The starting design is an 82-residue minibinder that lays a helix across its target and pairs a short strand with one of the target's own. The target is tRNA(adenine(34)) deaminase from Candidatus Pelagibacteraceae.

Target sequence: MKNNFEVLYQDSLKAFKNNEVPVSALIYDPQKKKIISKAYNTNNKDNNPCSHAEISAIIKSCKKLKQKRLDGYDLYSTLEPCLMCSSVIFASKIRRVYFAIEDKKIGAMVNNYKLALSKHINHKIDVYYGFCEEKFSKLISNFFKKKR

Starting binder: NDDDEAALNGGGDAGMTPRERRLFDELDRLFDQMPAAAAPNAAVVVRIPPSVKDTLEDWVAHARRQLAIALREQAERERRQQ

All structures and binding changes here are computational predictions, not experimental observations.

The binder's Val44, Val46 and Ile48 form backbone hydrogen bonds with target Val127 and Tyr129. On the binder's second helix, Phe31 nestles against target Tyr98, Tyr128 and Phe131, while Asp28 and Asp32 form salt bridges with target Arg95 and Arg96. Each variant is compared with the baseline, the best design so far. Residues belong to the binder unless marked as the target's.

Problem: If the baseline acquires Leu8Phe, which way is binding predicted to move?

Solution: Probably nowhere. In the first helix, Leu8 rests against target Met1 and Ile35, whereas phenylalanine only grazes target Lys34 and Ile35. The larger ring seems to find no better seat, and Leu8 stays.

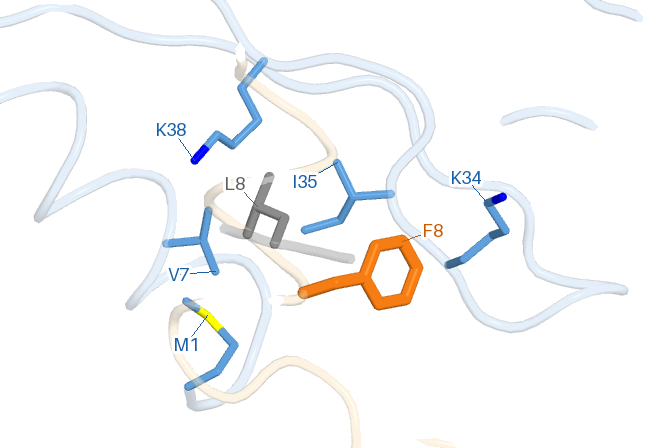
Leu8Phe, with the old side chain in gray, the new one in orange, and target residues including Met1, Lys34 and Ile35 in blue. Here and below, any dashes link polar atoms that lie close in one sampled model; the text goes by what most predictions agree on, which may be fewer bonds.

Problem: True or false: Ala43Tyr is expected to favor binding.

Solution: False; predicted binding falls sharply. This loop alanine sits against target Lys124, while tyrosine reaches target Ala116 and Leu117 instead. A bulky ring just before the paired strand may be hard to accommodate, so the baseline keeps Ala43.

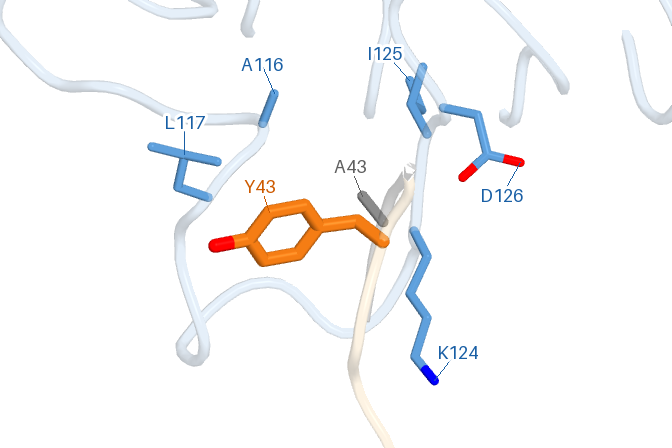
Ala43Tyr near target Ala116, Leu117 and Lys124.

Problem: Should Asp13Leu go into an affinity-maturation round?

Solution: It is optional, as modelled binding is about the same. Neither side chain makes a lasting contact with the target from this loop, so the added hydrophobic surface apparently goes unused. Asp13 stays.

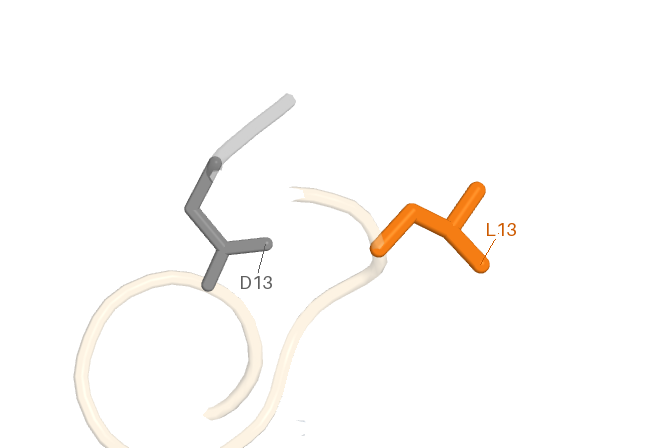
Asp13Leu, with the old binder overlaid on the new pose and no target residue near enough to draw.

Problem: Suppose the baseline takes on Phe31Ile. Where does predicted binding go?

Solution: Most likely far downward. Phe31 contacts three target aromatic rings and makes a backbone hydrogen bond to target Tyr128. A shorter, branched side chain plausibly cannot fill that space, though the variant's pose is too uncertain to describe its contacts. Phe31 is retained.

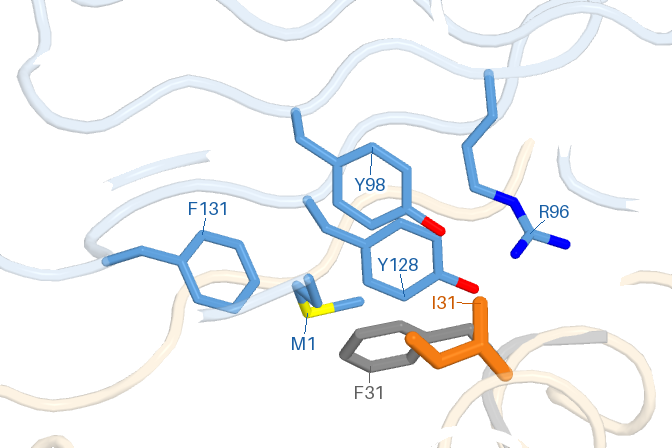
Phe31Ile among target Tyr98, Tyr128 and Phe131.

Problem: True or false: Ile48Phe would improve computed binding.

Solution: True. The strand keeps its backbone bond to target Tyr129 and its contacts with target Gly130 and Phe131, and the new ring also reaches target Tyr128. Fuller aromatic packing may explain the gain, although contacts shift elsewhere too: Phe24, Leu27 and Phe31 meet target Met1, while Arg21 loses its hydrogen bond to target Tyr28. Phe48 joins the baseline.

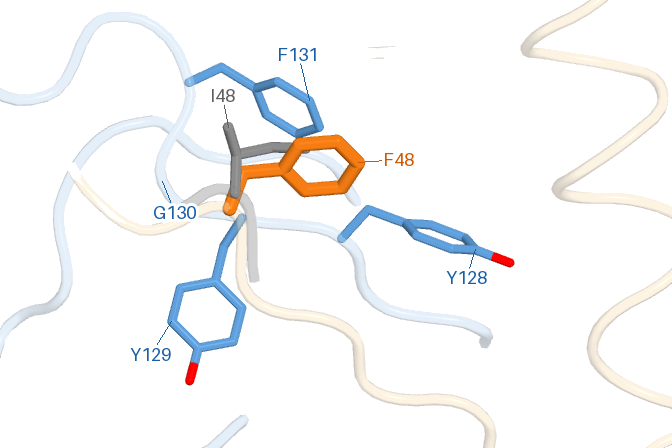
Ile48Phe beside target Tyr128, Tyr129, Gly130 and Phe131.

Problem: Does Phe48Tyr belong in a maturation round?

Solution: No; it is predicted to undermine binding. The backbone pairing survives, but the contact with target Tyr128 disappears. The added hydroxyl may suit this surface poorly and shift the ring. Both isoleucine and tyrosine miss that contact and trail phenylalanine, which stays.

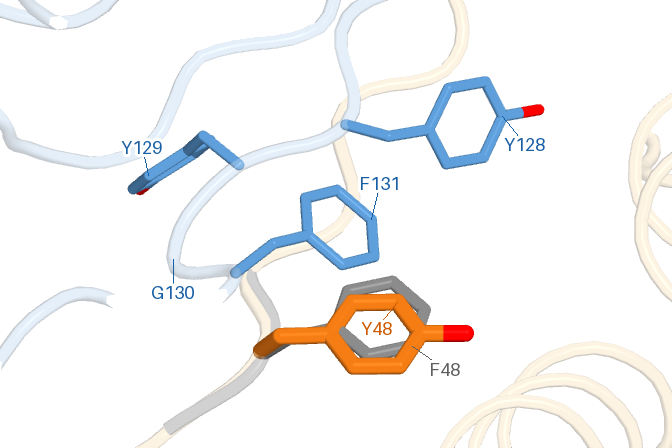
Phe48Tyr alongside target Tyr128 through Phe131.

Problem: With Asp13Tyr added to the baseline, which direction would binding take?

Solution: The prediction stays about flat. Asp13 only brushes target Asn3 in this baseline, while tyrosine lies against target Lys33. That contact appears to add little here, and the mutation is not kept.

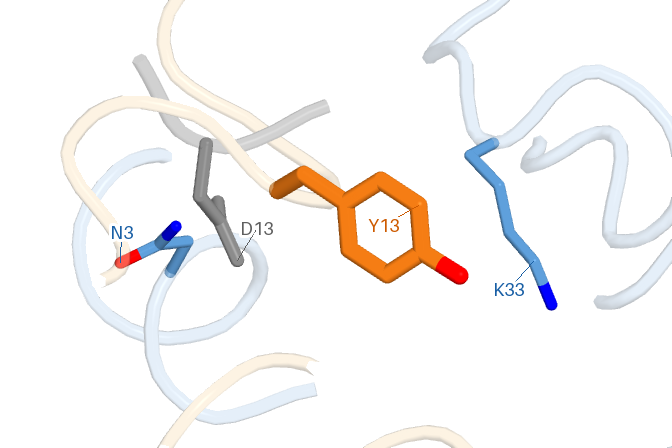
Asp13Tyr near target Asn3 and Lys33, with the old binder overlaid on the new pose.

Problem: True or false: Asp28Met and Pro35Ser together would favor binding.

Solution: True, according to the prediction. Both lie in the second helix. Met28 gives up the salt bridges to target Arg95 and Arg96 for glancing contact with target Tyr76, Arg96 and Tyr98. Ser35 hydrogen-bonds to target Asp126, which proline hardly reaches. Replacing proline may also relax the helix, but this variant alone cannot divide the credit. Both mutations enter the baseline.

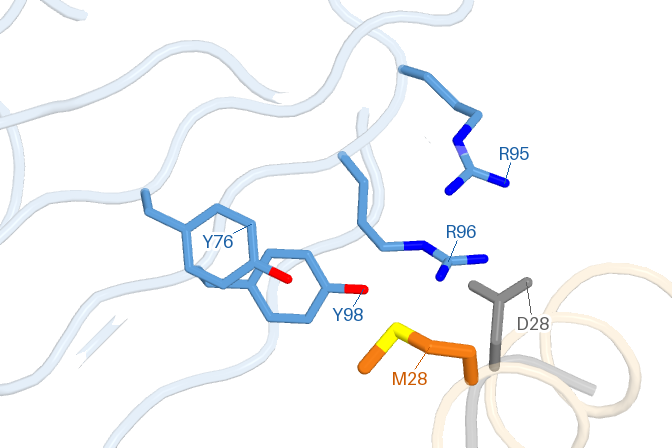
Asp28Met with target Tyr76, Arg95, Arg96 and Tyr98.

Problem: On this updated baseline, should Asp13Tyr be included?

Solution: Yes; it seems to boost modelled binding. Asp13 has no stable partner, whereas Tyr13 both leans on target Lys33 and hydrogen-bonds to it. That bond, absent in the earlier tyrosine variant, may make the difference. Asp2 also moves away from the like charge of target Asp11, though it loses a salt bridge to target Lys38. Tyr13 is carried forward.

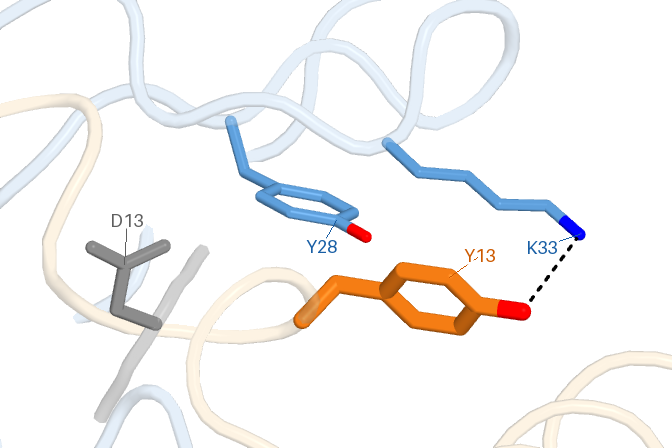
Asp13Tyr near target Tyr28 and Lys33, with the old binder superimposed on the new pose.

Problem: If Ser35Arg is introduced, how should predicted binding respond?

Solution: It most likely holds level. The hydrogen bond to target Asp126 becomes a salt bridge. Arginine's charge may be offset by the cost of ordering and desolvating a long side chain. Ser35 remains.

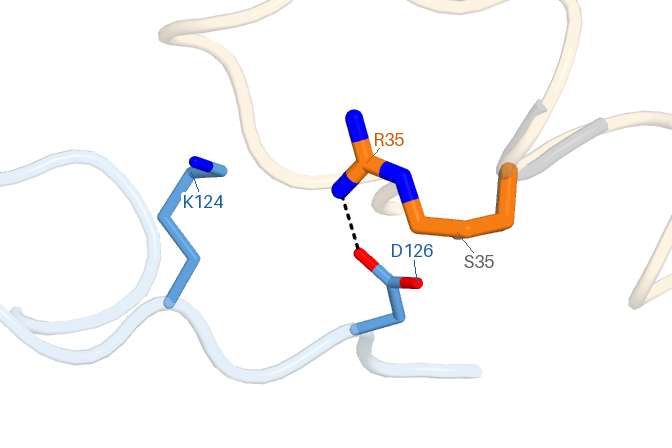
Ser35Arg beside target Lys124 and Asp126.

Problem: True or false: relative to the baseline, Asp32Glu would help binding.

Solution: False; computed binding is essentially unaffected. Either acid forms salt bridges with target Arg95 and Arg96, suggesting that these flexible partners can accommodate an extra methylene. Asp32 stays.

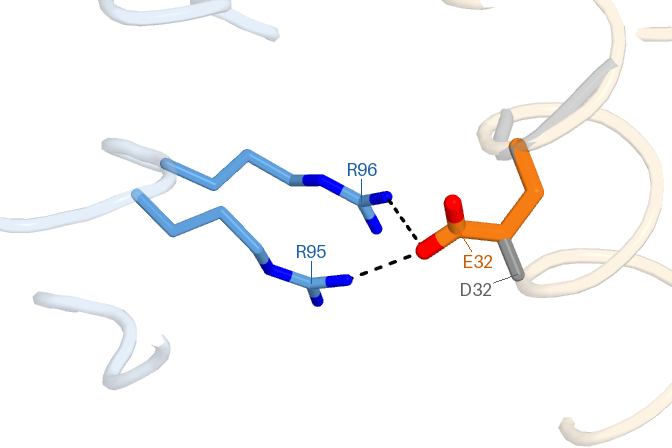
Asp32Glu facing target Arg95 and Arg96.

Problem: Is Leu8Pro worth taking into maturation?

Solution: It is optional, with little predicted effect. Leu8 now rests on target Ser37 and Lys38, and proline holds no consistent contact. Tolerance of a residue that often disrupts helices suggests this position contributes little. The baseline keeps Leu8.

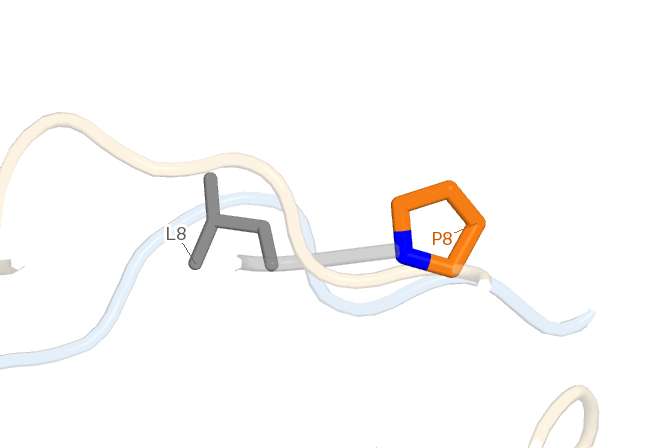
Leu8Pro, with the old binder overlaid on the new pose and no target residue within drawing range.

Problem: Imagine the baseline with Glu5Lys. Which way does binding move?

Solution: Probably neither way, in the prediction. Glu5, in the first helix, only skims target Lys64, and lysine finds no regular partner. So loose a contact may explain why reversing the charge hardly matters. Glu5 stays.

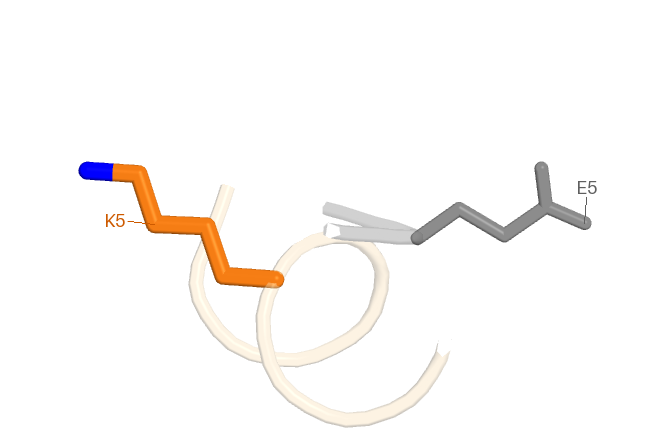
Glu5Lys, with the old binder superimposed on the new pose and no target residue close enough to show.

Problem: True or false: Phe31Val would strengthen predicted binding.

Solution: False; it is expected to weaken it. Valine touches target Arg96 and Tyr128 but loses phenylalanine's packing against target Tyr98 and the backbone hydrogen bond to target Tyr128. Together with the isoleucine result, this suggests that hydrophobicity alone is not enough and that the ring's size and shape matter. Phe31 stays.

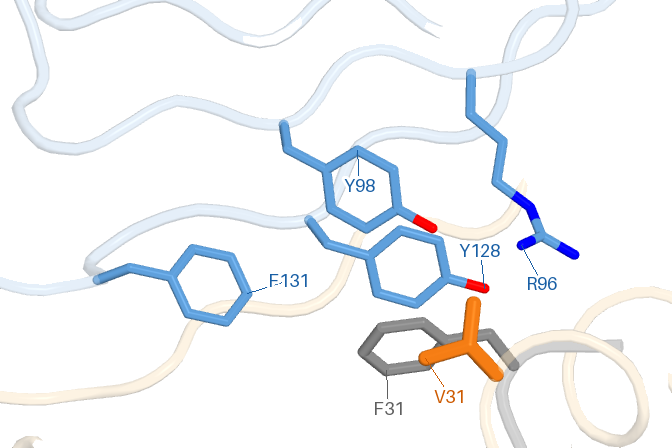
Phe31Val among target Arg96, Tyr98, Tyr128 and Phe131.

Problem: Should the reversion Met28Asp go into a maturation round?

Solution: It is optional; modelled binding barely changes. Aspartate trades methionine's contact with target Tyr98 for salt bridges to target Arg95 and Arg96, plus a backbone hydrogen bond to the latter. This hints that Pro35Ser drove the earlier paired gain, although Tyr13 has since changed the background. Met28 is retained.

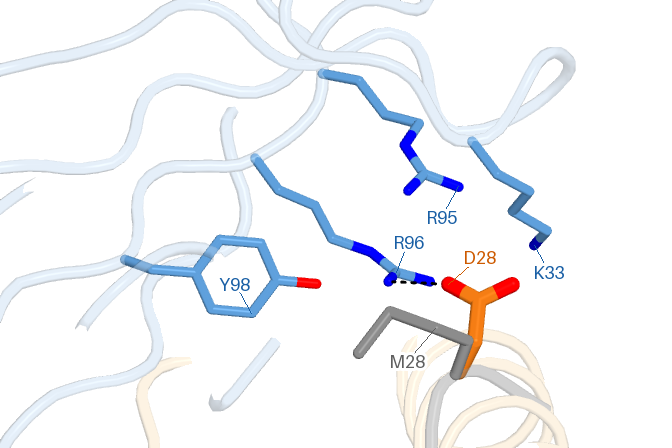
Met28Asp near target Arg95, Arg96 and Tyr98.

Problem: If the baseline acquires both Glu5Asp and Ala43Ser, where does binding head?

Solution: It is predicted to stay level. Asp5 turns a faint contact with target Lys64 into a salt bridge. Ser43 exchanges packing against target Lys124 for hydrogen bonds to the backbone of target Ala116 and Ile125. These polar contacts may only repay the cost of displacing water. Neither mutation is kept.

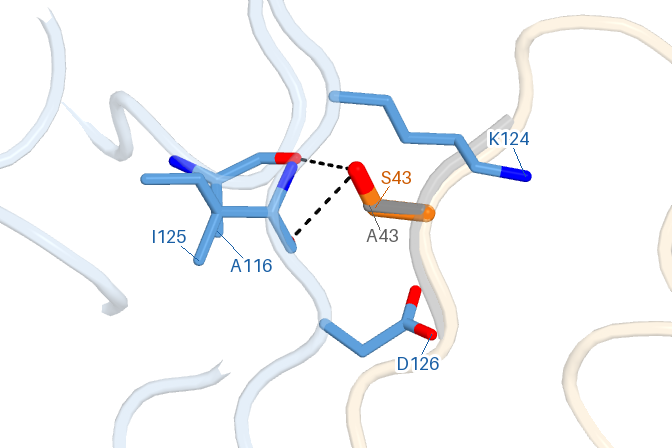
Ala43Ser with target Ala116, Lys124, Ile125 and Asp126.

Problem: True or false: Gly15Ala would favor binding over the baseline.

Solution: False; predicted binding is much the same. The loop glycine scarcely meets target Lys2, and alanine settles against it, but one methyl group seems too little to matter. Gly15 stays.

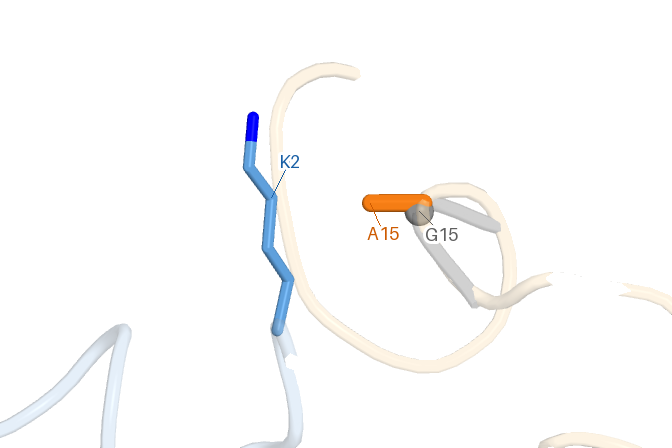
Gly15Ala beside target Lys2.

The best design overall carries Asp13Tyr, Asp28Met, Pro35Ser and Ile48Phe. It is predicted to bind far better than the start, with a confidently modelled interface.

Final binder: NDDDEAALNGGGYAGMTPRERRLFDELMRLFDQMSAAAAPNAAVVVRFPPSVKDTLEDWVAHARRQLAIALREQAERERRQQ

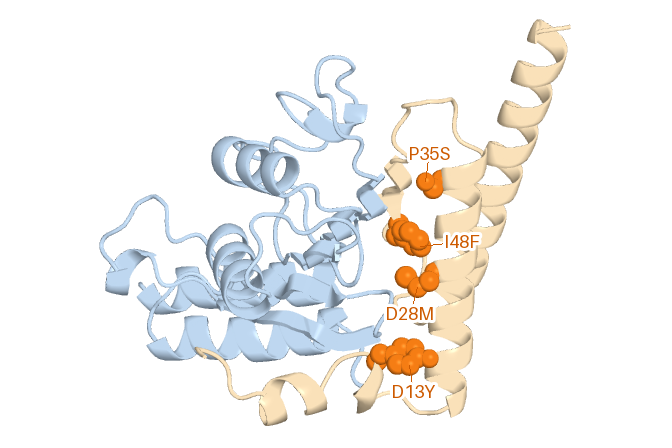
The final complex, with the target in pale blue, the binder in pale orange and the side chains that differ from the start as orange spheres.

The predictions favor a binder that pairs its backbone at positions 44, 46 and 48 with target Val127 and Tyr129, and covers the aromatic patch around target Tyr128 with phenylalanines at 31 and 48. Around that core, they favor a hydrogen-bond donor at 35 for target Asp126 and, in a background where it can hydrogen-bond to target Lys33, tyrosine at 13. Either acid at 32 serves target Arg95 and Arg96, and position 28 accepts methionine or aspartate. The changes tried at 5, 8 and 15 make little difference.

Position 43 appears best kept small. The substitutions to avoid, on these predictions, are a bulky tyrosine there, a branched isoleucine or valine at 31, and a hydroxyl on the ring at 48.